# Mutational analysis of an antibody Fv against a Rhodococcus HutD family protein

Target, the HutD family protein: MPTPIEIVHHEDRTRVPWKNGAGFTEEIAVDDAWRISVADLGADPTLFSAFAGRARVFTVIGDFGVTFEIDGQPTSIAPLEPFPFDGALTPTCVPDGPTKAFNIMVDDASRAATVQRVDLTEQSVTTDPDAVTAVYVHLGRAGDAGPGDCLLVRHESIEIAGTATVLVAVIREIRHRMPEATAEQAPASH

Starting Fv: VH: QVQLVQSGAEVKKPGASVKVSCKGSGYTFTAYYMHWVRQAPGQRLEWIGEIRPKDGEPYYNQKFKGRVTLTVDISASTAYMELSSLRSEDTAVYYCARSPYIPGYFAPFSVWGQGTLVTVSS VL: DVVMTQSPLSLPVTPGEPASISCRSSQSAKFNGFPNGLNWYLQKPGQSPQLLIYGVSKRASGVPDRFSGSGSGTDFTLKISRVEAEDVGVYYCMQTNDTSDTFGQGTKVEIK

Predicted complex (target, then binder):
Amino acid sequence: MPTPIEIVHHEDRTRVPWKNGAGFTEEIAVDDAWRISVADLGADPTLFSAFAGRARVFTVIGDFGVTFEIDGQPTSIAPLEPFPFDGALTPTCVPDGPTKAFNIMVDDASRAATVQRVDLTEQSVTTDPDAVTAVYVHLGRAGDAGPGDCLLVRHESIEIAGTATVLVAVIREIRHRMPEATAEQAPASH
Amino acid sequence: QVQLVQSGAEVKKPGASVKVSCKGSGYTFTAYYMHWVRQAPGQRLEWIGEIRPKDGEPYYNQKFKGRVTLTVDISASTAYMELSSLRSEDTAVYYCARSPYIPGYFAPFSVWGQGTLVTVSS
Amino acid sequence: DVVMTQSPLSLPVTPGEPASISCRSSQSAKFNGFPNGLNWYLQKPGQSPQLLIYGVSKRASGVPDRFSGSGSGTDFTLKISRVEAEDVGVYYCMQTNDTSDTFGQGTKVEIK
């Protein structure tokens, strides 16, 4: 029987160069509607590619933070501080030094996503059976997953425990504030 | 610089309509939600609704549904709020405000327009 | 409907002293099933509101570190560790949920 927890070990990931040649991405998991990855960033300013129709959450997992320049406005992003933005934007990323990022991209018409820093020594994480949950281990261990590894749970309710600092990414279907202007309005009853 | 510049003050009679504009500049207009918020004299801020410029889809506070229409003109980077069947209690300063709307995240109203006073009196 | 209740509604302060503003929601904030939907705004006299704190505890760009936010569930607090003259104005909390954005009544902070 397959285990409800998949571990994506950092040494097993495939590096994929960016289209612009300025860096590399390693996929953790991918679906038609979402992608979870780690990017290797250099120390030089780099313009990010646009991914229209996607929402992104960018989290620094290396030792050096970055500054995003969006429309001429700088925003400092510290390590382990999740930063969500519309994928149509093309920030210039200015690292303080060579670093890495944990990236979530989702189809913004059908999916919602968050990333949260959690200290597992202070609390466990219970996954939502209505969601895909990725637990990226930054420091310490969660079961058989060590630093750089990612636990993946798809639509199961599982308790994740350990002695670790983790990033918890949760991806689920959008359920609120849906556009009302669809061509087929709900009938009065069913 | 990122700016939201609203149309000027309006004086209207009860039963009329008003349309307030909000022009965004210095940023990618379609990458952010536009919200509308009002403040009657001496009262709290009150959220009217939001619109997604990239698809023009509005969502309204139920209190205003049926009287308010939110639209955008992407080519002009401008959002509009139209309020119909005006009453004296609609006298307020009306603000536009943008937020990054990322599904799953709170979207703070990070940039605000200067406000448009709408006065409804007989 | 969500009801947001701020306390106090009026807060006269002496410069250099701390200040604390409470915000309580009738419902826990959830947005797409995710918690933590509380922001704080300052409206200085004659100005539009400006963002101070978002996501309960995160300071907006340019906001001094004397401002801090905390709380969870239905109870939230904004603290100013040492009030300065430029901090006068009306402070609003705002909660986001699946159906609405809702502001508190406001807390007017003014110098004694």

Binder residues are labelled HC (heavy chain) or LC (light chain) and numbered sequentially along each chain; unlabelled residues belong to the target. All structures and outcomes were computed, and none was measured experimentally.

The site covered several target strands and the C-terminal tail. CDR-H3 lay against a largely nonpolar surface formed by V57, P84, F85 and A112 to V115, with CDR-L1 alongside. CDR-H1 reached D71 and L89, and HC K54 formed salt bridges with D86 and D108. In the tail, R177 paired with HC E50 and LC D101.

## Trial 1: HC G104V/A107Y/P108G

In CDR-H3, HC G104 grazed A112, A113 and T114, while HC A107 and HC P108 had no stable target contact. The variant's predicted affinity was far lower than that of the starting design. No reliable pose emerged, so the cause was unclear, although valine may have crowded the target strand.

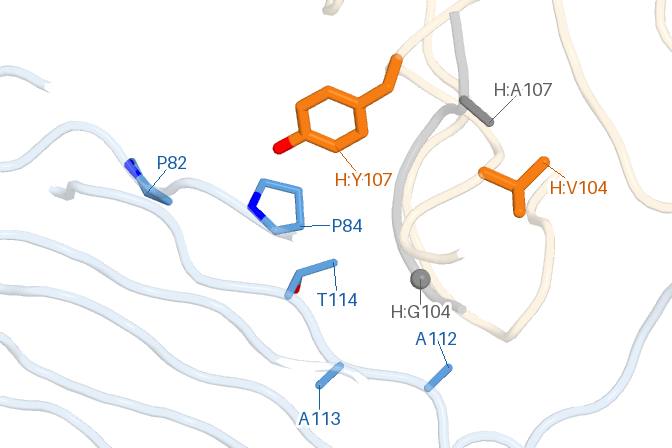
HC G104V/A107Y, laid onto the earlier pose, near P84 and A112 to T114, with old side chains gray, new ones orange and target residues blue. The close-ups each come from a single predicted structure, whose polar contacts are dashed; a bond that most other predictions lack is treated as absent in the text.

## Trial 2: HC E57I/I102Y/G104L

HC E57 in CDR-H2 rested on P179, HC I102 covered P84 to D86, and HC G104 skimmed the strand around A113. With these mutations installed, the Fv was predicted to be a far inferior binder. HC I57 made no lasting contact, HC Y102 met A55 and P84, and HC L104 only brushed the strand. Hydrogen bonds from HC P103 to A113 and HC Y105 to V115 disappeared, suggesting that added bulk unseated the loop.

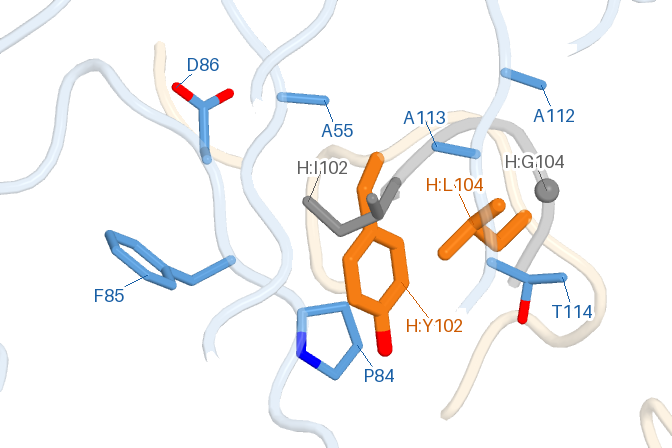
HC I102Y/G104L with target A55, P84 to D86 and A112 to T114.

## Trial 3: HC G104D/Y105F and LC F34E

Next to HC G104, HC Y105 lay against V57, P84, A113 and T114 and hydrogen-bonded to the V115 backbone. LC F34 in CDR-L1 covered A112 to T114, V170 and R172. Compared with the working design, the variant showed a large loss of predicted affinity. It could not be placed confidently. Burying carboxylates on this surface was probably costly, but no single mutation could be blamed.

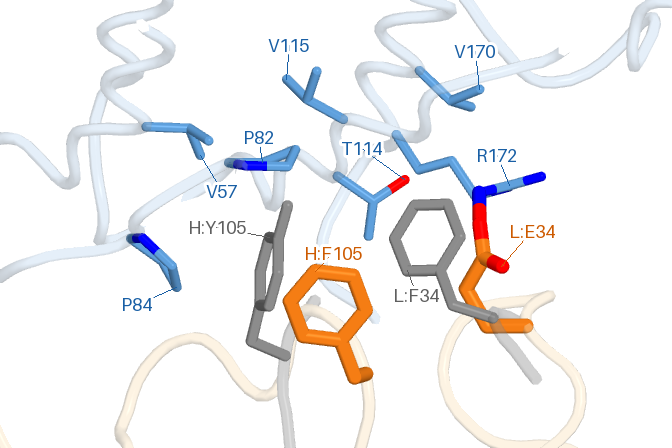
LC F34E and HC Y105F with target V57, P84, T114, V115, V170 and R172.

## Trial 4: HC Y105R

This mutation replaced only the tyrosine spanning V57, P84 and the strand leading to V115. The computed binding outlook was strongly negative. Arginine retained just T114, while HC I102 left F85 and HC P103 lost its backbone bond to A113. A flexible, charged chain was evidently a poor substitute for a ring on this nonpolar patch.

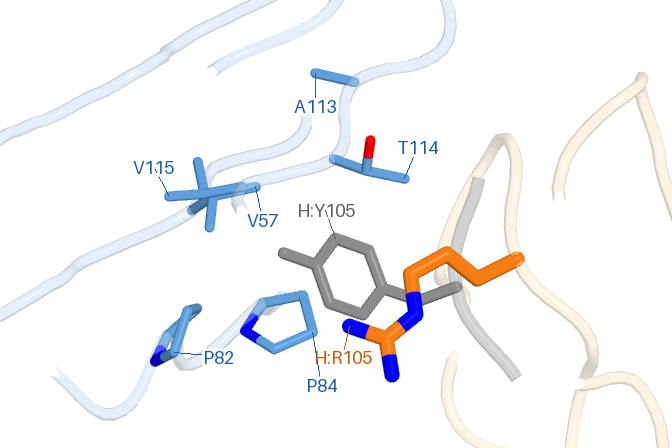
HC Y105R with target V57, P84 and A113 to V115.

## Trial 5: HC M34L/P103A and LC N32Y

HC M34 in CDR-H1 had no regular target partner. HC P103 sat against D108, A112 and I174, and LC N32 touched A112 and hydrogen-bonded to the R175 backbone. Modelled affinity was much lower than that of the working design. Without a dependable pose, the effect of a possibly looser CDR-H3 could not be separated from that of a bulkier CDR-L1.

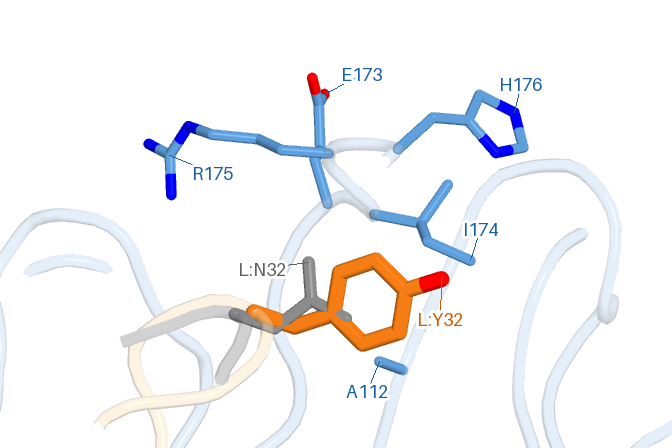
LC N32Y with target A112 and E173 to H176.

## Trial 6: HC I102V/P108G and LC D98E

HC I102 contacted P84 to D86, HC P108 stayed clear of the target, and LC D98 in CDR-L3 scarcely reached R177. With these mutations, the Fv was predicted to be a superior binder, and it became the working design. HC V102 kept P84 and F85. LC E98 lay along R175 and H176 and formed a backbone hydrogen bond with R177, although LC F31 lost contact with that arginine. The longer acid may have suited the basic tail, but its contribution was not isolated.

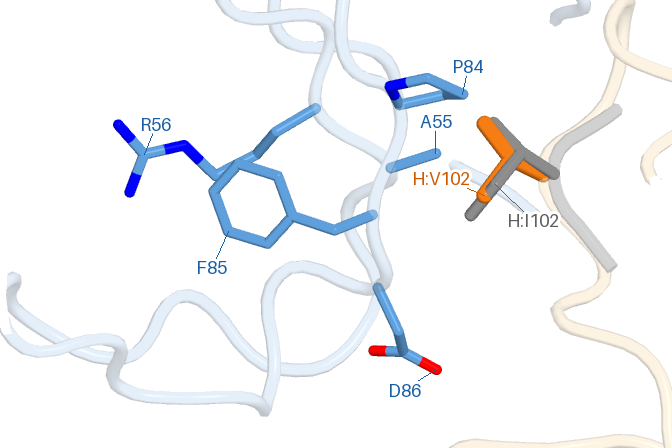
HC I102V with target A55, R56 and P84 to D86.

## Trial 7: HC P103R

HC P103 nestled among D108, A112 and I174, its backbone bonded to that of A113. Relative to the working design, the arginine variant showed a large drop in predicted affinity. The pose moved, HC R103 came up against R177, and LC S100 lost its hydrogen bond to that residue. Charge repulsion probably compounded the loss of proline's compact fit.

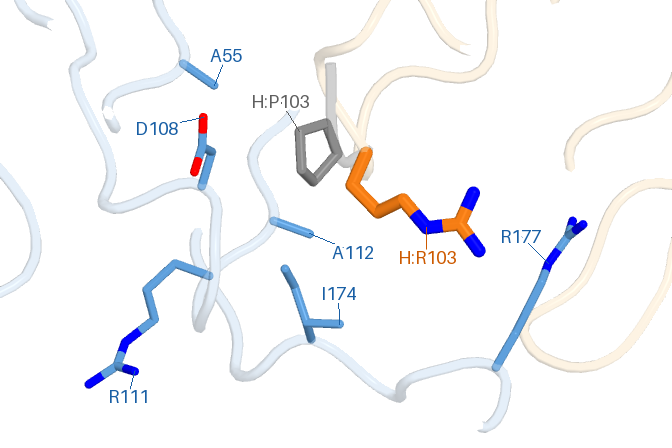
HC P103R with target D108, R111, A112, I174 and R177.

## Trial 8: HC P103A/G104Y/Y105F

These consecutive CDR-H3 residues followed the target strand around A113, with the tyrosine against V57, P84 and T114. The modelled outlook for binding was strongly unfavorable. In a shifted pose, HC A103 and HC Y104 held no steady contact, and HC F105 kept only T114. Removing the proline while enlarging the glycine may have spoiled the loop's shape.

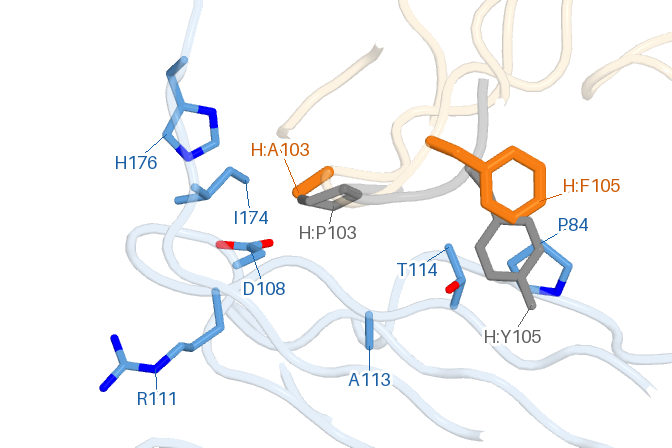
HC P103A/Y105F with target P84, D108, A113, T114 and I174.

## Trial 9: HC T28W

HC T28 in CDR-H1 hydrogen-bonded to D71 through both backbone and side chain, and touched L89. The variant's computed affinity fell far below that of the working design. Tryptophan kept L89, but the bonds to D71 vanished and the binder moved. This acidic edge seemed to suit a small hydroxyl donor better than a large ring.

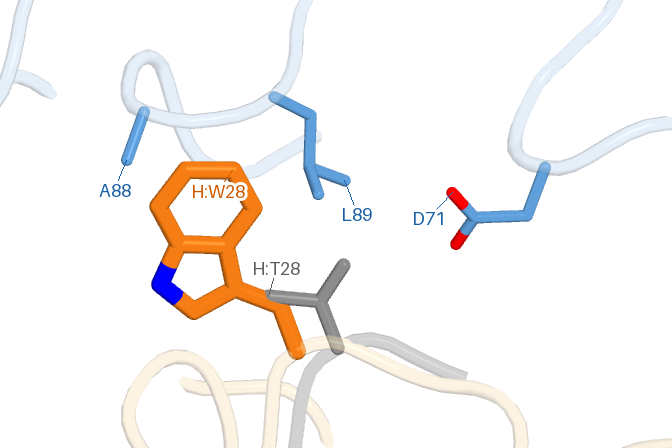
HC T28W with target D71, A88 and L89.

## Trial 10: HC Y105P

The ring of HC Y105 rested on V57, P84 and T114. With proline there, the Fv was expected to bind much more weakly. No trustworthy pose was obtained. Proline presumably lacked the reach to cover this patch and may also have bent the loop.

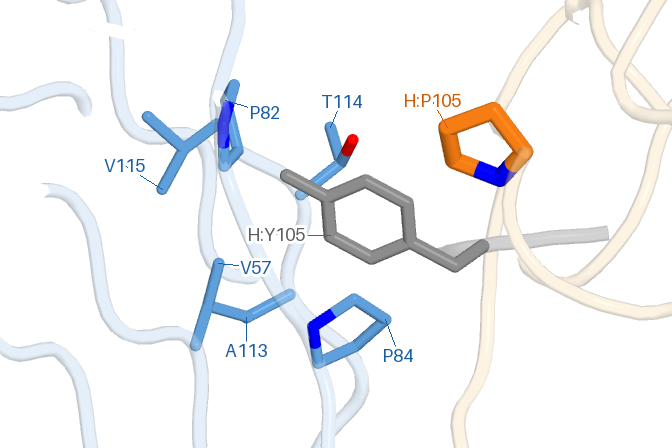
HC Y105P with target V57, P84 and A113 to V115.

## Trial 11: LC F34L

LC F34 bridged A112 to T114 and the strand carrying V170 and R172. In comparison to the working design, the leucine variant showed a loss of predicted affinity. Leucine touched only T114, and new contacts between LC N32 and R172 did not compensate. The broad ring appeared to matter beyond simple hydrophobicity.

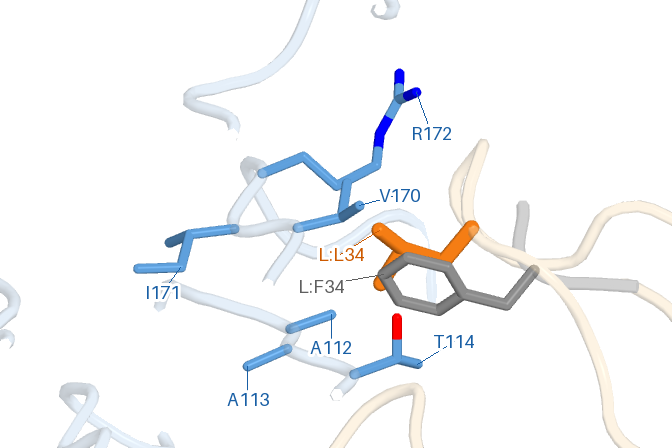
LC F34L with target A112 to T114 and V170 to R172.

## Trial 12: HC Y101N

HC Y101 in CDR-H3 made only glancing contact with H176. The predicted binding outlook for asparagine was positive, and the mutation joined the working design. HC N101 packed against and hydrogen-bonded to D86, and HC R52 gained a bond to the D108 backbone, while LC E98 lost its backbone bond to R177. A short amide probably fitted this acidic spot better than the bulky phenol.

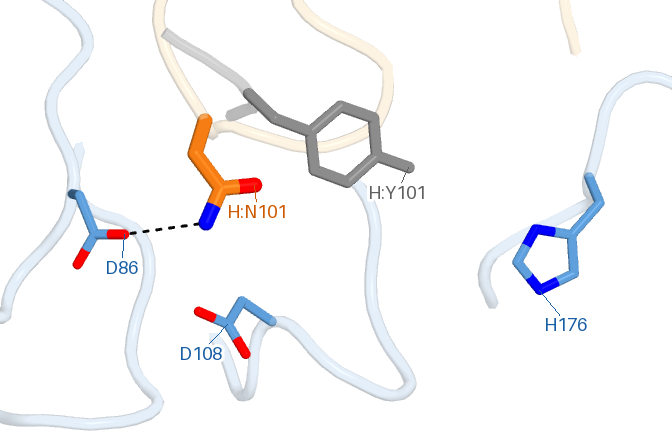
HC Y101N with target D86, D108 and H176.

## Trial 13: HC P103A/Y105F and LC S100T

HC P103 engaged D108, A112, A113 and I174, HC Y105 covered V57, P84 and T114, and LC S100 in CDR-L3 lightly touched R177. Predicted affinity was far lower than that of the working design. LC T100 gained a backbone hydrogen bond to R177, but HC A103 only skimmed the target and lost the A113 bond, and HC F105 left V57. The CDR-H3 mutations were the likelier cause, though their shares were unresolved.

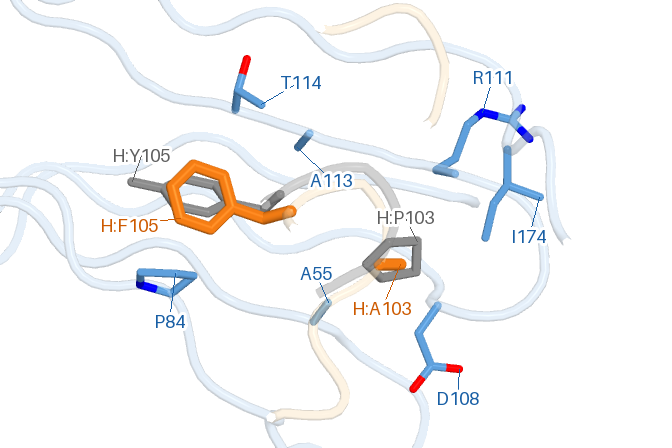
HC P103A/Y105F with target A55, P84, D108, A113, T114 and I174.

## Trial 14: LC F34L

This mutation was repeated with HC N101 present, where LC F34 still spanned A112 to T114, V170 and R172. With leucine installed, the Fv was again modelled as an inferior binder. This time leucine contacted only Q116, supporting the inference that it could not bridge the strands as the ring did.

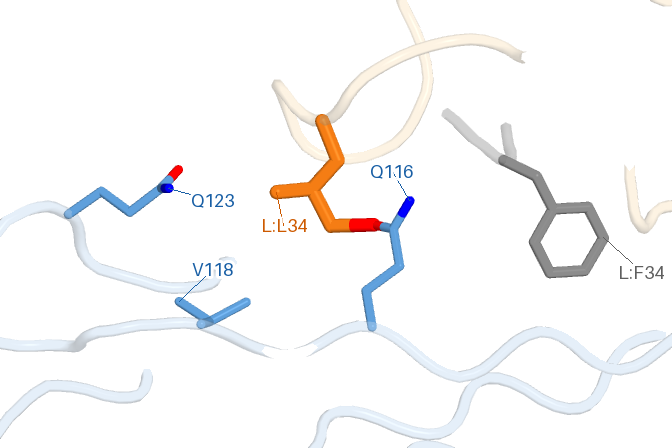
LC F34L, with the old binder laid onto the new pose, near target Q116, V118 and Q123.

## Trial 15: HC R52N

HC R52 in CDR-H2 hydrogen-bonded to the D108 backbone. Against the working design, the variant showed a large loss of computed affinity. Asparagine made no stable contact, HC N101 parted from D86, and HC V102 left A55. Gains elsewhere, including bonds from HC Y105 to V115 and LC T96 to R177, did not offset this. Arginine's reach may have helped hold the neighboring CDR-H3 against the acidic patch.

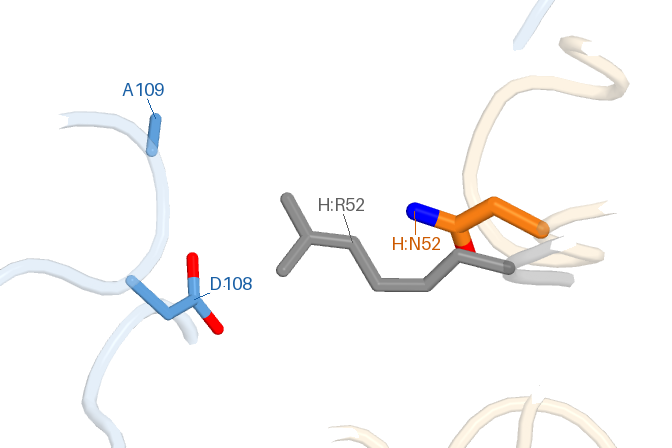
HC R52N with target D108 and A109.

## Trial 16: HC F106P

HC F106 in CDR-H3 had no persistent contact with the target. The computed binding outlook for proline was positive, and the mutation was kept. HC P106 only grazed T114, but HC Y105 regained its hydrogen bond to the V115 backbone. Proline probably acted indirectly, restraining the loop so that the tyrosine was better positioned.

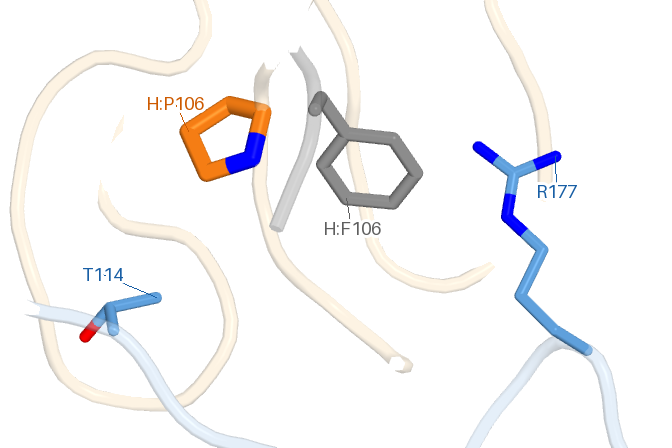
HC F106P with target T114 and R177.

## The resulting design: HC Y101N/I102V/F106P/P108G and LC D98E

The best design combined the mutations of trials 6, 12 and 16. It was predicted to bind far better than the starting Fv, and its interface was modelled with confidence.

Final sequence: VH: QVQLVQSGAEVKKPGASVKVSCKGSGYTFTAYYMHWVRQAPGQRLEWIGEIRPKDGEPYYNQKFKGRVTLTVDISASTAYMELSSLRSEDTAVYYCARSPNVPGYPAGFSVWGQGTLVTVSS VL: DVVMTQSPLSLPVTPGEPASISCRSSQSAKFNGFPNGLNWYLQKPGQSPQLLIYGVSKRASGVPDRFSGSGSGTDFTLKISRVEAEDVGVYYCMQTNETSDTFGQGTKVEIK

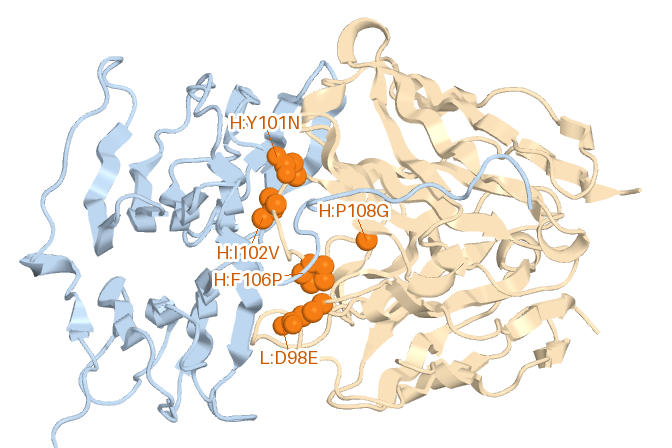
The whole final complex, with the target pale blue, the binder pale orange and side chains that differ from the start as orange spheres.

## What the target wants from a binder

The predictions favored a CDR-H3 fitted closely to the target's nonpolar strands: a compact hydrophobic residue at HC 102, proline at HC 103 with its backbone bonded to A113, and tyrosine at HC 105 over V57 and P84, followed by proline at HC 106. Glycine appeared safest at HC 104, although it was only replaced alongside other mutations. At LC 34, phenylalanine spanning T114 and V170 was preferred to leucine.

Around that core, the models favored hydrogen-bond donors facing the acidic residues: threonine at HC 28 for D71, asparagine at HC 101 for D86 and D108, and arginine at HC 52 for the D108 backbone. The basic tail was met by acids, with HC E50 and LC D101 at R177 and LC E98 at R175, though none was tested alone. The predictions argued against charge or extra bulk in the core, positive charge near R177, a large ring at HC 28, and shortening the side chain at HC 52.